How can a protein take hold of a surface that offers little more than methyl groups? At this site on phosphoglycolate phosphatase from Rhodobacterales, an alanine-rich helix lies beside a loop that mixes leucine and proline with acidic residues. A binder has to cover the nonpolar parts while accommodating the charges around them.

The target sequence was: MSGALVFDLDGTLVDSAPDLHAAANRMLADVGAMPLTLQRLTSFIGHGIPNLVRLVMEDRGIPASRSAEMNAAMLTHYTASPATLTRPYGHVPETLAALKAGGYRLGVCTNKLRAPSISILEALDLLRFFDVVIGGDSLPEKKPDPAPLQAAFAALAAPRLLYIGDSEVDAETARRADVPFALYAHGYRKTPAEELPHLFVFEDFLSLPGRIDAMKADMPS

The starting binder, a nanobody, was: QVQLVESGGGLVQPGGSLRLSCAASRSGSRFIYAGWYRQAPGKERESVASHASDGTTNYADSVKGRFTISRDNAKNTVYLQMNSLKPEDTAVYYCTTLGNVNEKASWGQGTQVTVSS

Residues are numbered sequentially along each chain, without an antibody numbering scheme. Nothing here was measured: the structures were predicted, and each outcome was inferred from a model's assessment of the interface.

Initially, the binder's CDR1 and CDR2 loops met the target helix running from A147 to A155. Framework residues Y37 and W107 lay against the target's D137 to E141 loop, while CDR3 touched both that loop and the target's R114. Every replacement was in the binder, and each mutant was built from, and compared with, the best design so far.

## Mutant 1

Y33F, D54M and N58I together were strongly disfavored by the calculation. In CDR1, Y33 had rested against the target's L139, A147 and A151. In CDR2, D54 had touched A154, and N58 had hydrogen-bonded to Q150. All three replacements removed polar groups, and isoleucine cannot supply that hydrogen bond, but the mutant could not be placed reliably enough to identify a cause.

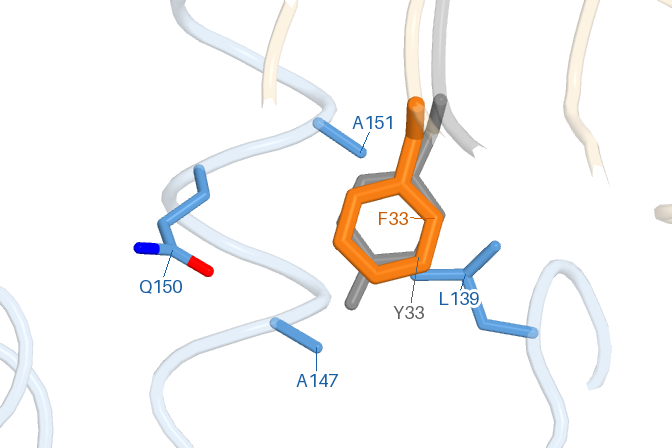
Y33F near target L139, A147, Q150 and A151, with the old side chain gray, the new one orange and target residues blue. Dashes in these pictures mark polar contacts in a single prediction; the text counts only contacts that most of the models share.

## Mutant 2

A52F, S53R and T57I, all in CDR2, were predicted to tighten binding. A52 had only grazed the target's Q150 and A154, whereas F52 lay across A147, Q150 and A151, and binder Y33 lost contact with A147. Position 53 gave up a hydrogen bond to A154's backbone for light contact, and position 57 stayed off the target. The ring plausibly helped by covering the helix's short side chains. All three replacements were carried forward.

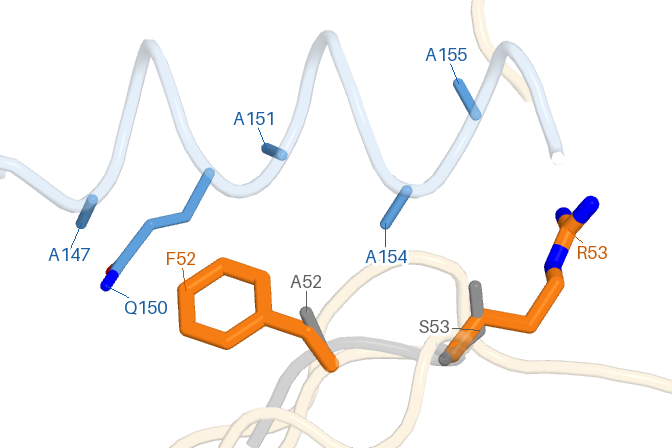
A52F and S53R beside target A147, Q150, A151, A154 and A155.

## Mutant 3

With I32F, N58H and N102T, the nanobody was predicted to bind far more weakly. I32 in CDR1 had fitted against the target's A151 and A155, while N58 and CDR3's N102 had hydrogen-bonded to Q150 and R114, respectively. A bulkier ring or altered hydrogen-bond geometry might have disturbed these contacts, but no dependable arrangement emerged.

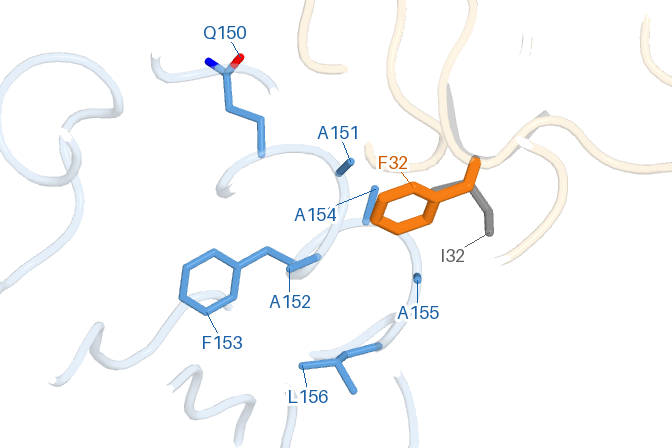
I32F laid onto the earlier design's pose, beside the target segment from Q150 to L156.

## Mutant 4

The CDR3 replacements L98F, K104R and A105R were disfavored. F98 made fuller contact with the target's I134 and L139 than leucine had. R105 reached L139 and P140, and a hydrogen bond to D137's backbone replaced A105's backbone pairing with S138. R104, though still positive, lost K104's salt bridge to D137. The added packing may not have repaid those lost polar interactions.

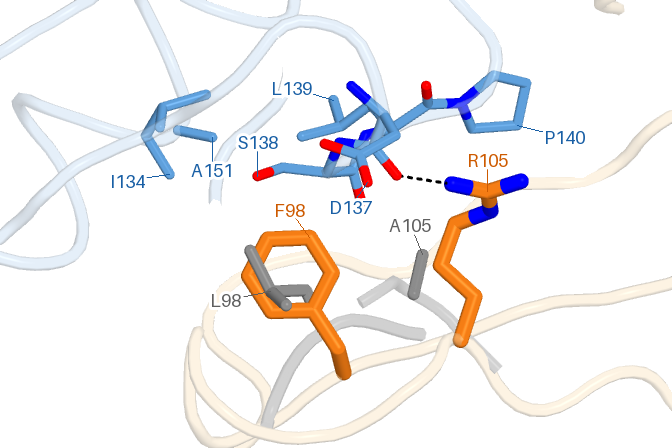
A105R and L98F near target I134, D137, S138, L139 and P140.

## Mutant 5

The calculation went strongly against I32T, T96I and N102R. Threonine put a hydroxyl where I32 had covered the target's A151 and A155. In CDR3, isoleucine enlarged a residue that had just brushed P140, and arginine put a positive charge where N102 had bonded to the positive R114. Any of these could have hurt, and the modelled complex was too uncertain to distinguish them.

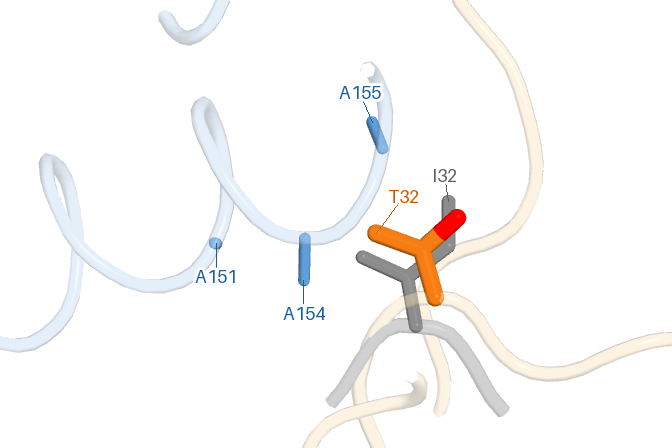
I32T beside target A151, A154 and A155.

## Mutant 6

Y33K with R53I was predicted to bind more weakly. K33 kept the contact with the target's L139 and added a salt bridge to E141, while I53 settled against A154, which arginine had only skimmed. These apparent gains did not explain the outcome, though an exposed salt bridge may be poor compensation for losing an aromatic ring.

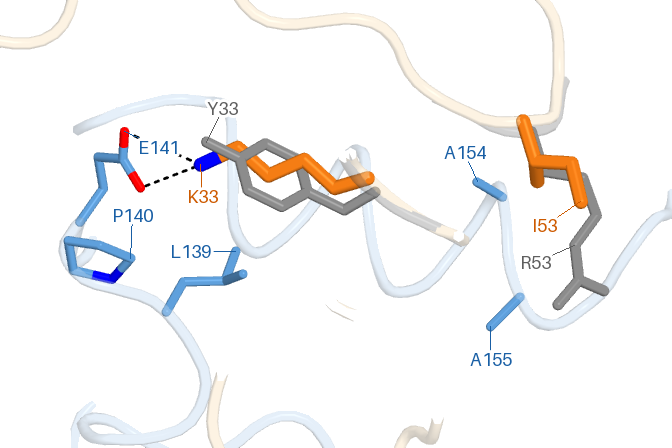
Y33K and R53I near target L139, P140, E141, A154 and A155.

## Mutant 7

R53W, D54Y and K104L brought a large drop in predicted binding. Two bulky rings replaced charged residues near the target's A154, and leucine removed the charge that had paired with D137. Crowding and the loss of that salt bridge were both possible causes, but the prediction gave no trustworthy placement.

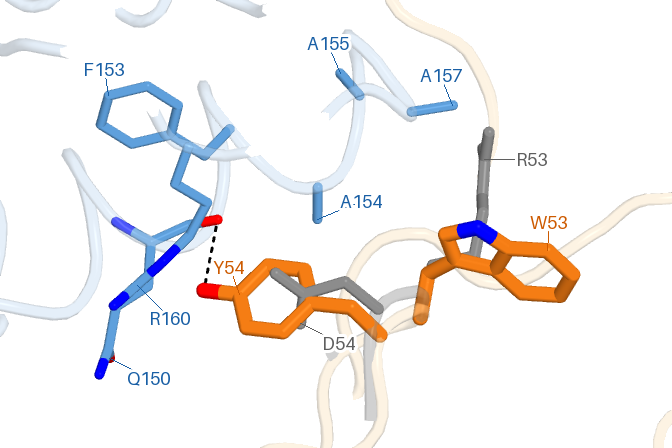
D54Y and R53W near target Q150, F153, A154, A155 and R160.

## Mutant 8

T56I and N102D were favored by the calculation. In CDR2, T56 had touched the target's Q150, whereas I56 lay against R160, whose side chain has a nonpolar stretch. Despite its negative charge, D102 only brushed R114, losing the asparagine's hydrogen bond.

Neighboring binder residues adjusted too. R53 gained a hydrogen bond to A155's backbone, V101 let go of R114 and V132, and E103 approached the like-charged D137. A better CDR2 fit may have outweighed the CDR3 losses, although neither replacement was tested alone. Both were kept.

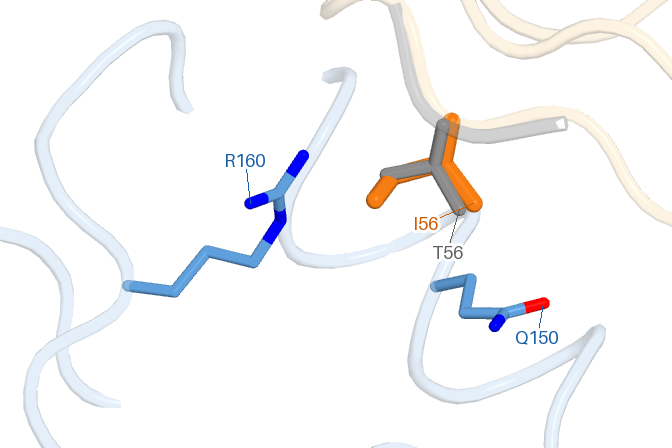
T56I beside target Q150 and R160.

## Mutant 9

Predicted binding was much weaker with Y33W, L98V and A105T, and the nanobody shifted on the target. W33 reached P140 as well as L139, but the shorter V98 lost L139, and T105 no longer paired its backbone with S138. Binder V101 regained V132, yet the overall result suggested that the earlier fit along the target loop mattered more.

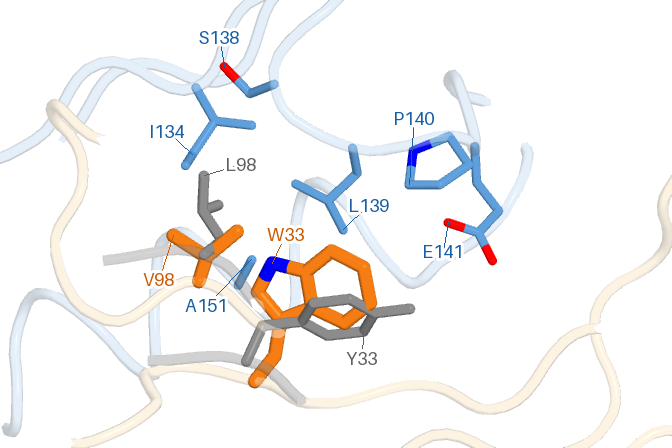
Y33W and L98V near target I134, S138, L139, P140 and E141.

## Mutant 10

N58E with D102Y was strongly disfavored. E58 still hydrogen-bonded to the target's Q150, and Y102, like the aspartate, made only glancing contact with R114. Elsewhere in the binder, V101 recovered its contacts with R114 and V132, while L98 lost L139. That loss may have contributed, but the contacts did not clearly account for so large an effect.

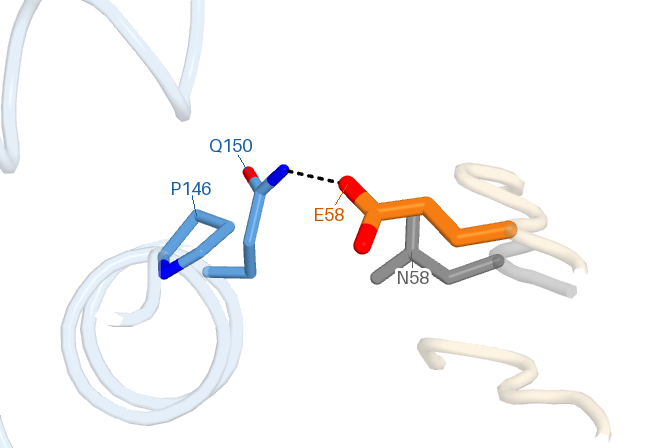
N58E near target P146 and Q150.

## Mutant 11

The combination of V101E, E103D and A105E in CDR3 was predicted to bind much more weakly. Position 101 remained off the target. D103 traded proximity to D137 for a salt bridge with R114, and E105 kept the backbone bond to S138 while adding contact with L139 and P140. These contacts looked helpful, so one can only suspect a cost from extra negative charge near an acidic loop.

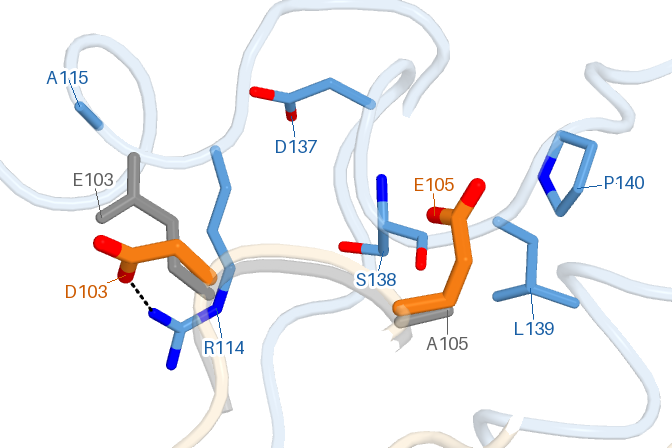
A105E and E103D near target R114, D137, S138, L139 and P140.

## Mutant 12

R53I, D54E and I56V fared far worse in the calculation. In the best design so far, R53 hydrogen-bonded to the backbone of the target's A154 and A155, and D54 formed a salt bridge with R160. I53 lost those hydrogen bonds, E54 kept A154 but lost the bridge, and V56 left R160 for a faint contact with Q150. CDR2 appeared to have loosened its hold on the helix end.

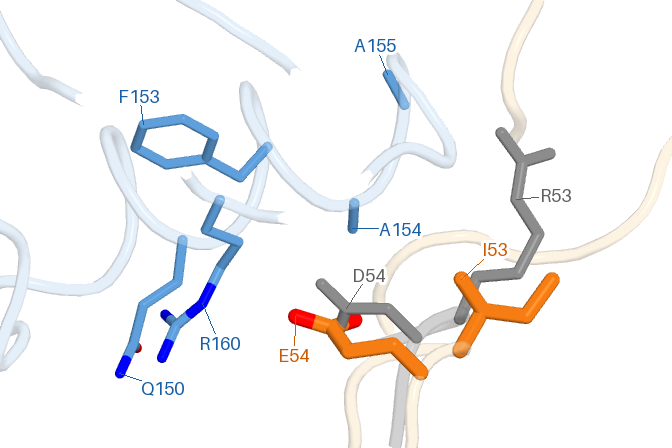
D54E and R53I near target Q150, F153, A154, A155 and R160.

## Mutant 13

Y33D, R53K and D54I sharply weakened predicted binding. Aspartate replaced the ring covering the target's L139, bringing negative charge near E141. Lysine offered fewer hydrogen-bond donors than R53 had presented to the helix backbone, and isoleucine could not pair with R160. These remained possible explanations, since the model found no convincing way to dock the mutant.

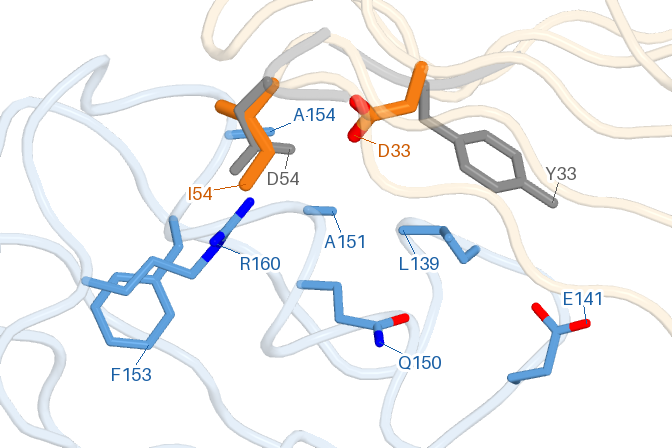
D54I and Y33D laid onto the earlier design's pose, near target L139, E141, A154 and R160.

## Mutant 14

The calculation heavily disfavored D54Q with N58T. Q54 gave up the salt bridge to the target's R160, but hydrogen-bonded to the backbone of F153 and A158 and lay against F153, A154 and R160. T58 lost the hydrogen bond to Q150 and made no lasting contact. The glutamine's broader reach apparently could not offset what the pair had removed.

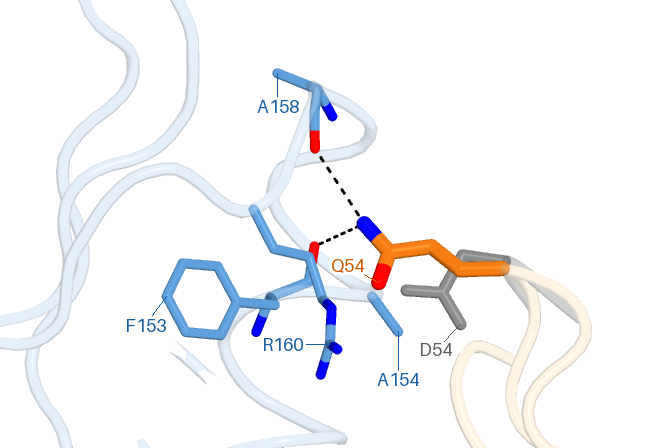
D54Q among target F153, A154, A158 and R160.

## Mutant 15

A nanobody carrying I32V, Y33R and D54Y was predicted to bind far more weakly. Valine shortened the side chain covering the target's A151, A154 and A155, arginine replaced the ring on L139, and tyrosine removed the charge facing R160. Its position on the target was unresolved, so the loss could not be traced to any one replacement.

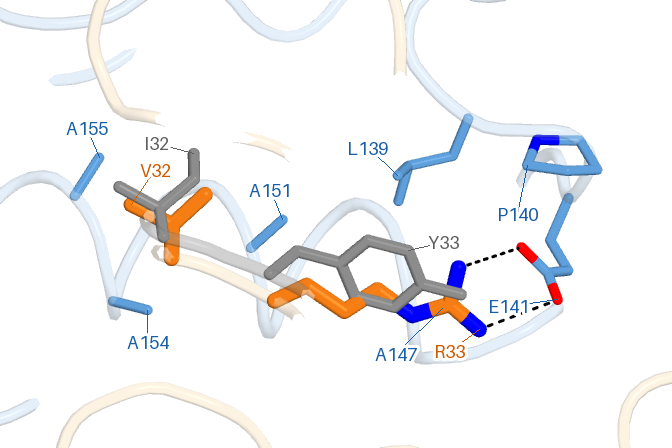
I32V and Y33R near target L139, P140, E141, A151, A154 and A155.

## Mutant 16

I56V with N100R was predicted to bind more tightly. V56 only grazed the target's Q150 and R160, giving up isoleucine's closer contact. In CDR3, N100 had made no lasting contact, but R100 stretched along V132 and A155 and hydrogen-bonded to D131's backbone. Binder E103 also gained a salt bridge to R114. Arginine's long nonpolar stem and polar tip offered the likeliest explanation, and both replacements were carried forward.

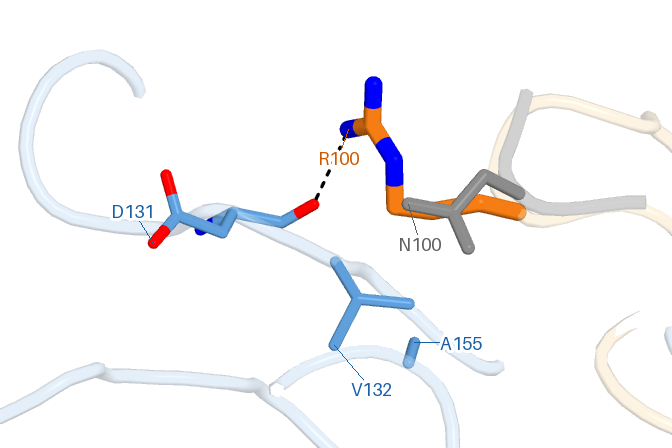
N100R beside target D131, V132 and A155.

## Mutant 17

Y33M and D102F together were strongly disfavored. M33 scarcely reached the target's L139, which tyrosine had covered, and F102 lost even the aspartate's light contact with R114. Binder R100 also came away from V132 and A155. The mutant thus seemed to sacrifice packing in separate places while its new ring found no partner.

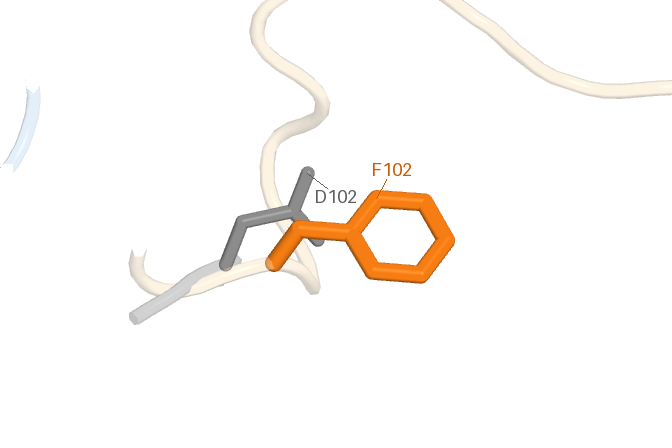
D102F, with no target residue close enough to be drawn.

## Mutant 18

With L98M and R100E, predicted binding fell steeply. M98 kept the target's L139 and exchanged S138 for I134. E100 lost all of the arginine's contacts, and its carboxylate could not donate a hydrogen bond to D131's backbone. The binder's I32 also lost A151, and E103 lost its salt bridge. This supported a role for R100, though the methionine may have shared responsibility.

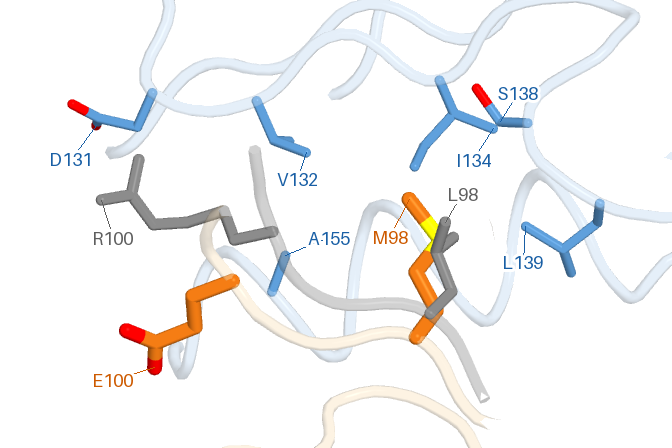
L98M and R100E near target D131, V132, I134, S138, L139 and A155.

## What the predictions favor

Mutant 16 was the best design overall, carrying A52F, S53R, T56V, T57I, N100R and N102D relative to the start. Its interface was modelled with confidence, and it was predicted to bind far more tightly than the starting nanobody.

Its sequence was: QVQLVESGGGLVQPGGSLRLSCAASRSGSRFIYAGWYRQAPGKERESVASHFRDGVINYADSVKGRFTISRDNAKNTVYLQMNSLKPEDTAVYYCTTLGRVDEKASWGQGTQVTVSS

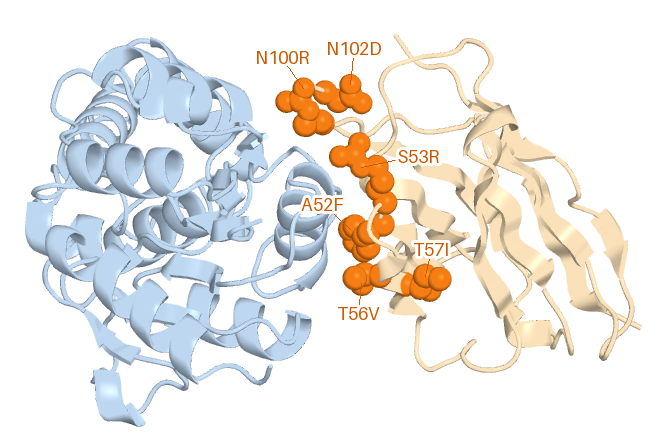
The whole final complex, with the target pale blue, the binder pale orange and side chains that differ from the start shown as orange spheres.

Because replacements always came in groups, the preferences at individual positions remain inferences. Along the target's alanine-rich helix, the predictions favor nonpolar cover from the binder's I32 and an aromatic ring at 52. Around that cover, they favor R53 donating hydrogen bonds to the backbone of A154 and A155, a short acidic D54 against A154, and N58 bonding to Q150.

Along the target loop, they favor keeping binder Y33 and L98 against L139, Y37 and W107 against P140, Y37's hydrogen bond to E141, and the A105 backbone paired with S138. In CDR3, they also favor a long hydrogen-bond donor at 100, as arginine provided for the target's D131, with an acidic residue at 103 facing R114.

The changes to avoid, on these calculations, are replacements at binder positions 32, 33, 54, 58 and 98, since every mutant that altered one was disfavored. Extra acidic residues at 100, 101 or 105 and aromatic rings at 102 also appeared only in disfavored mutants. A new salt bridge or a larger side chain was not enough by itself: the favored designs added contact while keeping L139, P140 and the alanine-rich helix covered.